# Side-chain recognition between a nanobody and an actinomycete oxygenase

The target is an oxygenase from Actinomycetes.

Target sequence: MFKPNVWPTEVVELRDLLTTYIEAMRRLSDDLLALFSAALTLPANPFDGLADRPTWTCNINHYPPMSSVGEPEPGQFRIGPHTDFGTVTVLDREPGAGGLQVYTDEGGWEDAPYDPDALTVNIGDLLEYWSGKRWPSGRHRVLPPQADAPEEDLVSLIYFYELNHDAQVTPLEPPIGTVAGLGPVTSADFIKTRLDAITL

Starting nanobody, numbered sequentially along the chain: DVQLVESGGGLVQAGGSLRLSCAASGFTGGDILSYWGRQAPGKGREWVSGIFLRTFLAAYASSVKGRFTISRDNAKNTLYLQMNNLKPEDTALYYCAKLFFTDGVDTYWGQGTQVTVSS

Co-folded model of the target and the binder:
């Protein structure tokens, strides 16, 4: 008989595996930031050395079937529309309808593409700021259980990559960035401003 | 409804190899990771190796690292453990396990398959 609430023992058994996962996601995210810098033909990676004392969060999100949570009310979401605060978010999504949607200027809310051989990467507010608003942060949401897939019972791993708290982020000026006159910020100050805006 | 069936155990000489399989059935989703544990006679359960479903990222107990390889065939819903350079201290009943993330963490174990390594 498995007990759902025997969490401390099971967490200990998983510690090495979860640590391995988190370190792999950190290395992937380091590489993504280097790749973004290279894509803009920058002479150096401005994030080099700015994430060697990472702040991160890794979530396990469970999306239960309709039979467990009931039919959704109109306008109800599993996760409402938002953007992430940091630089990149890496999503490891189970196959299925899933309900993840992204907003585009052309199509409005659209289902996020799913590739079984790939992870989903989302750009957060700090990376948008660094790019001088060249790359907008990804607006996204998670739909409630859908009538055409009421039995779906899915899990996602979500890795939120952060720079060091004291990392200085200097936004790119035009013509690389699109907005002039944005000033440097520290990662911690930027995130705190975003948290204060939604908590009060 | 989840059933886990281990196979591939047996008697092998030290230095030999075995490949264990764990076939899962009745699975309906929520499975992100699976792992192998083992229990030697008179000892507690020991975590051996685990793997993530989609990334194939794996971790190993220090006692088996470099000798054992975990893998997964998602199409067959089967977990494998390749055990090379086996030692008498690897003698144990080997279990596979799956974690389901529902209201908390539910763990399902198989019956186990015996591995016996003779000197």
């Amino acid at each position: 008989m498995f007990k759902p609430n025997v969490w401390p023992t099971e967490v200990v058994e998983l510690r090495d595996l979860l640590t391995t996962y988190i370190e792999a996601m950190r290395r992937l995210s380091d590489d993504l930031l280097a790749l973004f810098s290279a894509a803009l033909t920058l002479p150096a990676n401005p994030f080099d050395g700015l994430a060697d004392r990472p702040t991160w969060t890794c979530n396990i999100n469970h999306y239960p079937p309709m039979s467990s949570v009931g039919e959704p009310e109109p306008g109800q979401f599993r996760i409402g529309p938002h953007t992430d605060f940091g630089t990149v978010t890496v999503l490891d999504r189970e196959p299925g309808a899933g309900g993840l949607q992204v907003y585009t200027d052309e199509g409005g809310w659209e289902d996020a593409p799913y590739d079984p051989d790939a992870l989903t990467v989302n750009i957060g507010d700090l990376l948008e700021y660094w790019s001088g608003k060249r790359w907008p942060s990804g607006r996204h949401r998670v739909l409630p259980p859908q009538a055409d897939a009421p039995e779906e019972d899915l899990v996602s791993l979500i890795y939120f990559y952060e720079l060091n708290h004291d990392a200085q982020v200097t936004p790119l000026e035009p013509p690389i960035g699109t907005v002039a006159g944005l000033g440097p910020v520290t990662s911690a100050d930027f995130i705190k401003t975003r948290l204060d805006a939604i908590t009060l | 409804d989840v059933q886990l069936v281990e196979s591939g155990g047996g008697l092998v000489q030290a230095g030999g190899s075995l490949r264990l399989s764990c076939a899962a059935s009745g699975f309906t989703g929520g499975d992100i990771l699976s792992y192998w544990g083992r229990q030697a006679p008179g000892k507690g359960r020991e975590w051996v190796s685990g793997i993530f479903l989609r990334t194939f990222l794996a971790a190993y107990a220090s006692s088996v690292k470099g000798r054992f390889t975990i893998s997964r065939d998602n199409a067959k819903n089967t977990l494998y453990l390749q055990m090379n350079n086996l030692k008498p201290e690897d003698t144990a009943l080997y279990y596979c396990a799956k974690l389901f993330f529902t209201d908390g963490v539910d763990t399902y174990w198989g019956q186990g398959t015996q591995v016996t390594v003779s000197s």

All structures and binding outcomes here are predicted rather than measured.

## Step 1: T55I + Y108P

The T55I + Y108P variant is predicted to bind far worse than the starting design, which remains the baseline. Binder T55, in CDR2, grazes target Y21, D92 and L119, while Y108, in CDR3, has no lasting partner. The variant cannot be placed reliably on the target. Isoleucine removes a hydroxyl and proline constrains the backbone, so either mutation could be responsible.

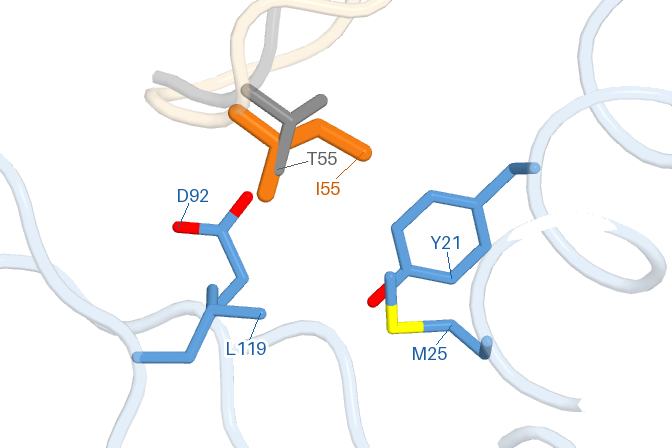
T55I beside target Y21, M25, D92 and L119, with the old side chain gray, the new one orange and target residues blue. Here and below, any dashes link polar atoms that lie close in one sampled model; the text counts only contacts that most of the models share.

## Step 2: I32L + L57V

In the modelled complex, I32L + L57V leaves affinity about the same, and the baseline stands. Binder I32, in CDR1, rests against target strand residues V155 and L157; leucine keeps both and adds I60. In CDR2, valine at 57 retains Y21 on the target helix but trades A24 for T20, which binder A59 now also meets. Similar nonpolar contacts appear to substitute for one another.

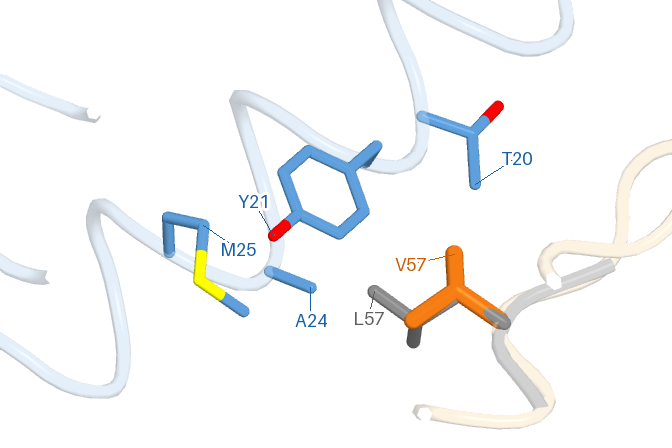
L57V with target T20, Y21, A24 and M25.

## Step 3: L57I + D106L

With L57I + D106L, the binder is expected to perform like the baseline, and neither mutation is kept. Isoleucine at 57 preserves contact with target Y21 and A24 and extends to T20, without net benefit in this pairing. Binder position 106, in CDR3, makes no consistent contact as either aspartate or leucine.

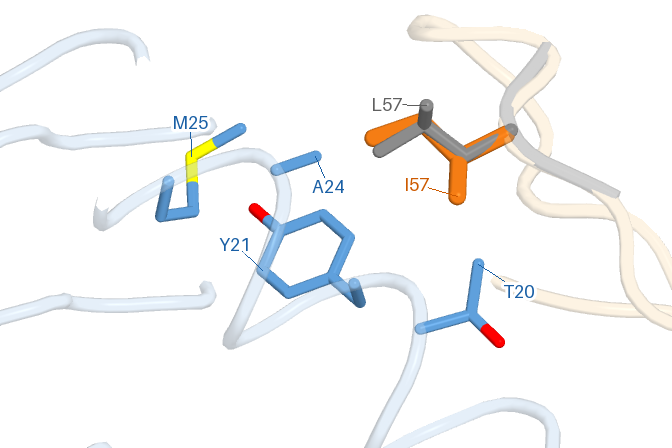
L57I with target T20, Y21, A24 and M25.

## Step 4: F52V + L99F

The F52V + L99F variant binds far worse in the prediction and is discarded. In the baseline, F52 of CDR2 sits among target L17, L18, Y21 and L157, bridging helix and strand, while L99 of CDR3 meets target L14. No dependable arrangement emerges for the variant. Valine may underfill the first site, or phenylalanine may fit the second poorly.

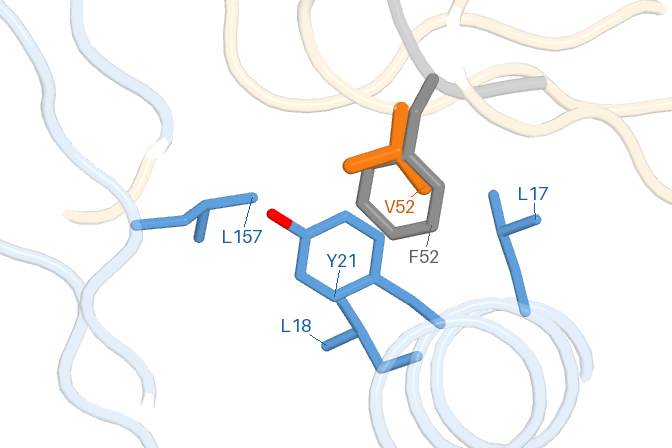
F52V with target L17, L18, Y21 and L157.

## Step 5: I32L + D106E

For the computed complex, I32L + D106E is roughly neutral for affinity, leaving the baseline unchanged. Leucine at 32 covers target V155 and L157 as isoleucine does, and the longer acid at 106 still finds no regular partner. Binder R54 loses its packing against target Y114, with no evident net cost.

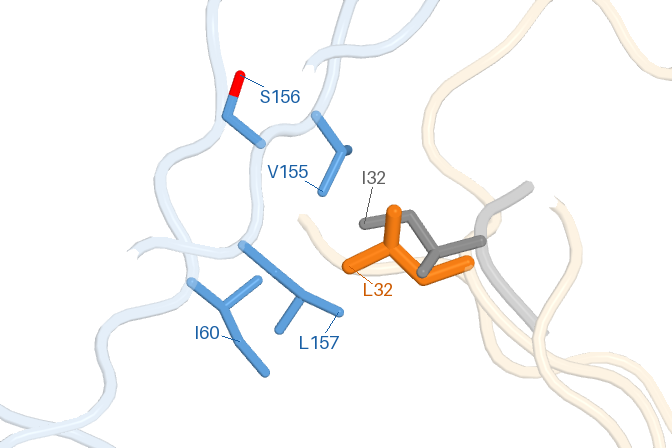
I32L with target I60, V155, S156 and L157.

## Step 6: I32F + Y108F

Carrying I32F + Y108F, the binder is predicted to underperform the baseline, which is retained. Its placement is too uncertain to show what replaces the contacts of I32 with target V155 and L157. Since binder Y108 has no persistent contact to lose, crowding by a ring at 32 is a plausible cause, although the two mutations are not separated.

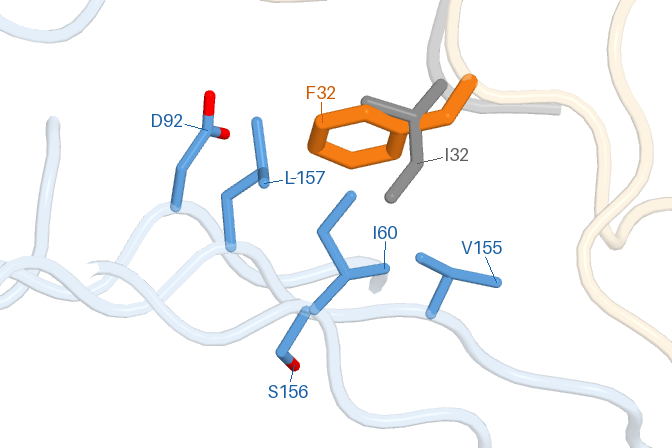
I32F with target I60, D92, V155, S156 and L157.

## Step 7: L33I + L57I

The L33I + L57I variant is predicted to bind far better and becomes the baseline. Binder position 33, in CDR1, lies against target L17 before and after. Isoleucine at 57 adds target T20 to Y21 and A24, while binder R54 loses its packing against target Y114.

Both mutations move a side-chain branch closer to the backbone, which may improve the fit to the helix. The neutral result with L57I in step 3 makes L33I a tempting explanation, but D106L could have masked a benefit there. The gain belongs to the pair, and the contacts alone do not explain its size.

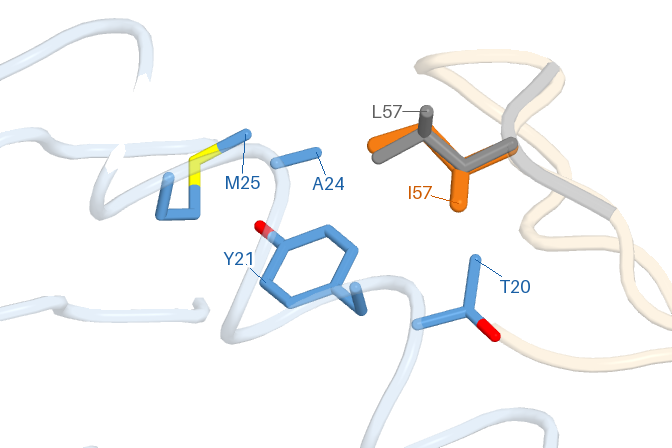
L57I with target T20, Y21, A24 and M25.

## Step 8: D31Y + I32L

In the modelled complex, D31Y + I32L has little effect on affinity and is not carried forward. Binder D31 lies near target E94, another acid; tyrosine removes that like-charge pairing but only brushes E94 and V155. Leucine at 32 keeps target V155 and L157 while losing I60, which isoleucine reaches in this baseline. The effects may cancel, or both may be small.

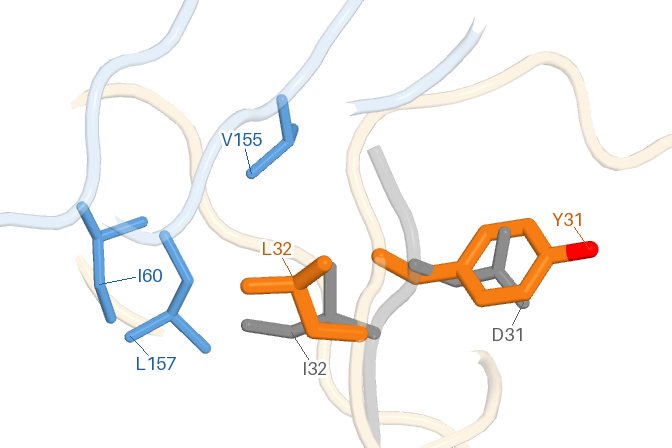
I32L and D31Y with target I60, V155 and L157.

## Step 9: D31Y + D106L

With D31Y + D106L, the binder is expected to fall short of the baseline, so both are dropped. Tyrosine again only skims target E94, which binder I32 now contacts, and position 106 remains unengaged. These contacts do not account for the decline, though they suggest that removing the acid at 31 is not enough to secure a gain.

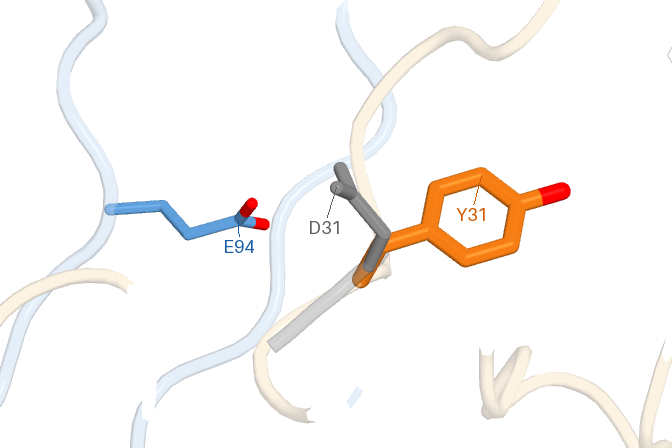
D31Y with target E94.

## Step 10: I32L + F52V

The I32L + F52V variant is computed to bind far worse, and the baseline holds. Valine at 52 retains target L17 and Y21 but loses L18 and L157. Leucine at 32 keeps only target L157, giving up I60 and V155. Because I32L is tolerated in earlier pairings and both F52V variants fare badly, the likelier cause is losing the ring that spans helix and strand.

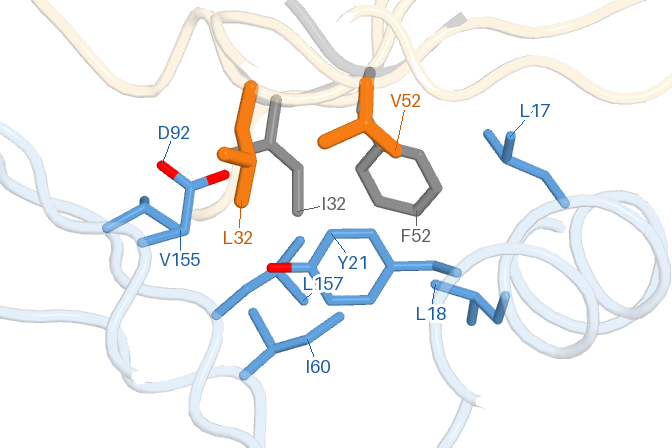
F52V and I32L with target L17, L18, Y21, I60, V155 and L157.

## Step 11: A58R + F101I

For the predicted complex, A58R + F101I sharply reduces affinity and is set aside. Binder position 58 lightly touches target L17 and T20 as either residue. In CDR3, isoleucine at 101 keeps phenylalanine's contact with target I60 and adds H62 and V155, so lost contacts do not explain the result. An aromatic face may suit this site better, or arginine may be costly near a largely nonpolar surface.

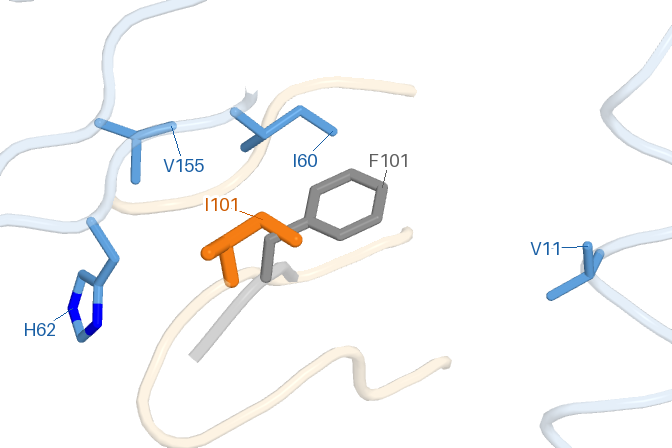
F101I with target V11, I60, H62 and V155.

## Step 12: F52W + F101S

Bearing F52W + F101S, the binder is predicted to fall far below the baseline, which stays. No trustworthy complex shows what becomes of binder F52's contacts with target L17, L18, Y21 and L157, or binder F101's with target I60. Tryptophan may be too bulky for the first site, while serine offers little nonpolar surface to the second.

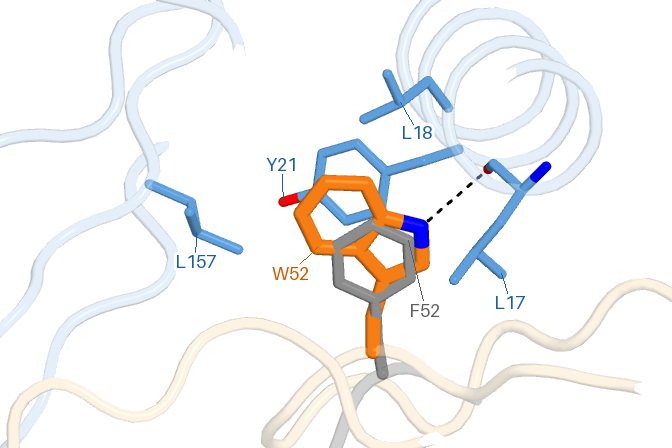
F52W with target L17, L18, Y21 and L157.

## Step 13: G50P + F101N

The G50P + F101N variant is modelled as binding far worse and is not retained. Binder G50 scarcely reaches target L17, whereas proline presses against E13 and L17. Asparagine at 101 loses target I60 and finds no stable replacement. The binder also shifts, bringing its W47, A59 and A61 against target V11, D16 and E13, respectively. Losing a hydrophobic anchor, restricting the backbone, or both may outweigh these new contacts.

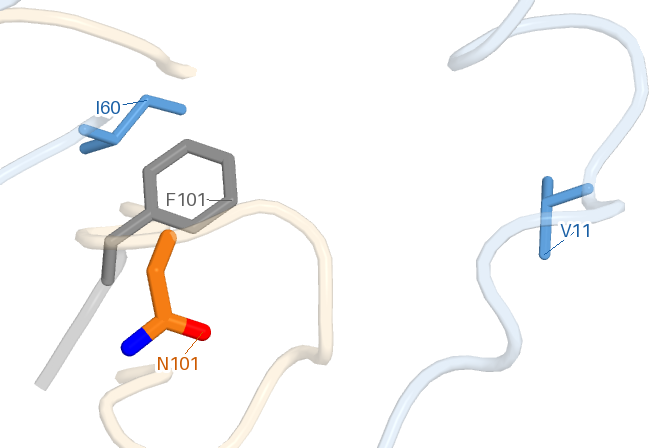
F101N with target V11 and I60.

## Step 14: F56G + D106E

In the computed complex, F56G + D106E enhances affinity, and the variant becomes the baseline. Neither position contacts the target consistently before or after, but binder V105 now settles against target P8. Glycine may let CDR2 relax, or glutamate may alter how CDR3 lies. Any such effect appears indirect, and D106E brings no net gain with a different partner in step 5.

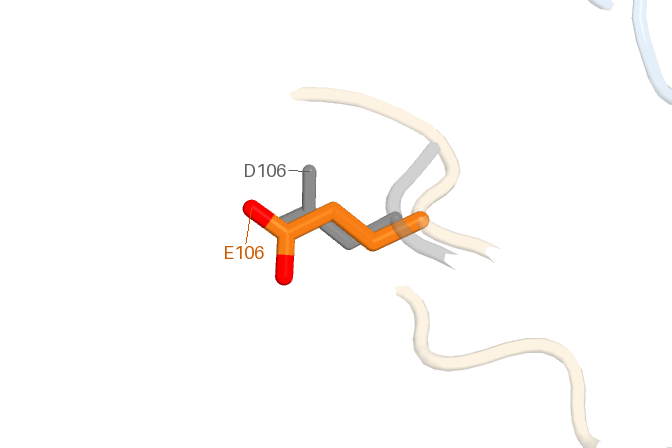
D106E, with no target residue near enough to be drawn.

## Step 15: D31F + I32L

With D31F + I32L, the binder is expected to roughly match the baseline, which is kept. Phenylalanine at 31 removes the like charge near target E94, and its backbone hydrogen-bonds to that residue. Position 32 retains target E94, V155 and L157. Binder G30 gains a backbone-to-backbone hydrogen bond with target D153, while binder I57 loses target A24. The added hydrogen bonds yield no clear advantage.

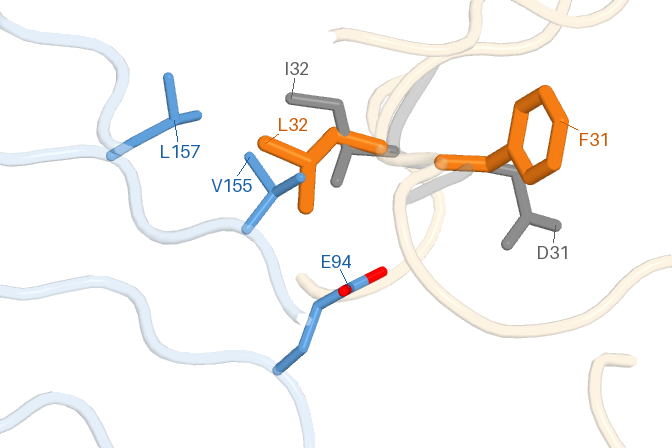
I32L and D31F with target E94, V155 and L157.

## Step 16: L99Y + F100R

The L99Y + F100R variant is predicted to bind better and is adopted. Binder L99 contacts target V11 and L14, whereas tyrosine keeps only L14. Binder F100 has no settled partner, but arginine there forms a salt bridge with target loop residue D153. Elsewhere, binder Y35 loses a hydrogen bond to target E13. The new charge pair is a plausible source of the gain, although neither mutation is tested alone.

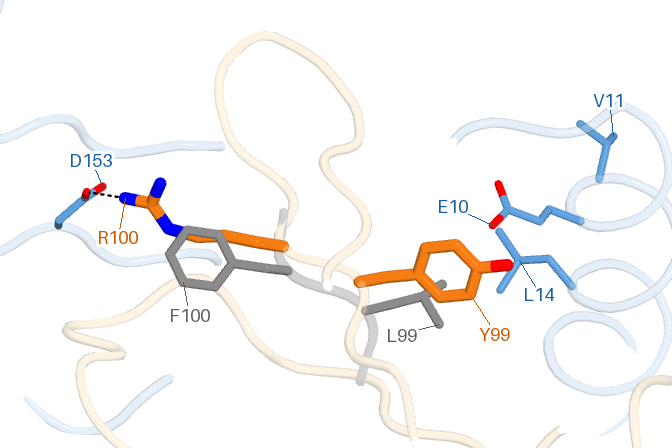
L99Y and F100R with target E10, V11, L14 and D153.

## The resulting design

The best design of the series carries L33I + F56G + L57I + L99Y + F100R + D106E, from steps 7, 14 and 16. It is predicted to bind far better than the start, with a confidently modelled interface.

Final sequence: DVQLVESGGGLVQAGGSLRLSCAASGFTGGDIISYWGRQAPGKGREWVSGIFLRTGIAAYASSVKGRFTISRDNAKNTLYLQMNNLKPEDTALYYCAKYRFTDGVETYWGQGTQVTVSS

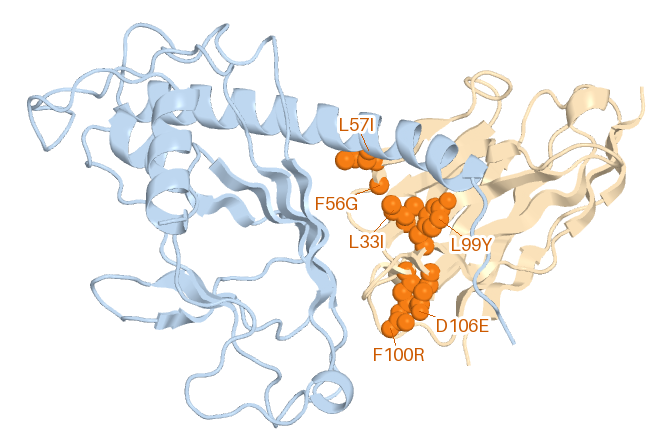
The whole final complex, with the target pale blue, the binder pale orange and side chains that differ from the start as orange spheres.

## What this target wants from a binder

The predictions favor a closely fitted hydrophobic surface across the target's helix and strands. Binder F52 bridges target L17, Y21 and L157, while binder F101 covers target I60. Isoleucines at binder positions 33 and 57 are favored together, the first against target L14 and L17, the second against T20 and Y21. Binder position 32 generally accepts isoleucine or leucine against target V155 and L157.

Around this core, the models favor complementary polar groups. Binder R54, never varied, pairs with target D92 and hydrogen-bonds to Y114 and nearby backbone. Binder R100 pairs with target D153, while its companion Y99 rests on target L14. Further hydrogen bonds join the binder's G30 backbone to target E94, and binder D103 to target H62. Glycine at binder 56 and glutamate at 106 are favored jointly, despite lacking direct contacts.

Above all, the predictions argue against replacing binder F52 or F101, since every variant that does so fares far worse. They also counsel caution with a ring at binder position 32 and proline at 50 or 108, although each warning rests on paired mutations.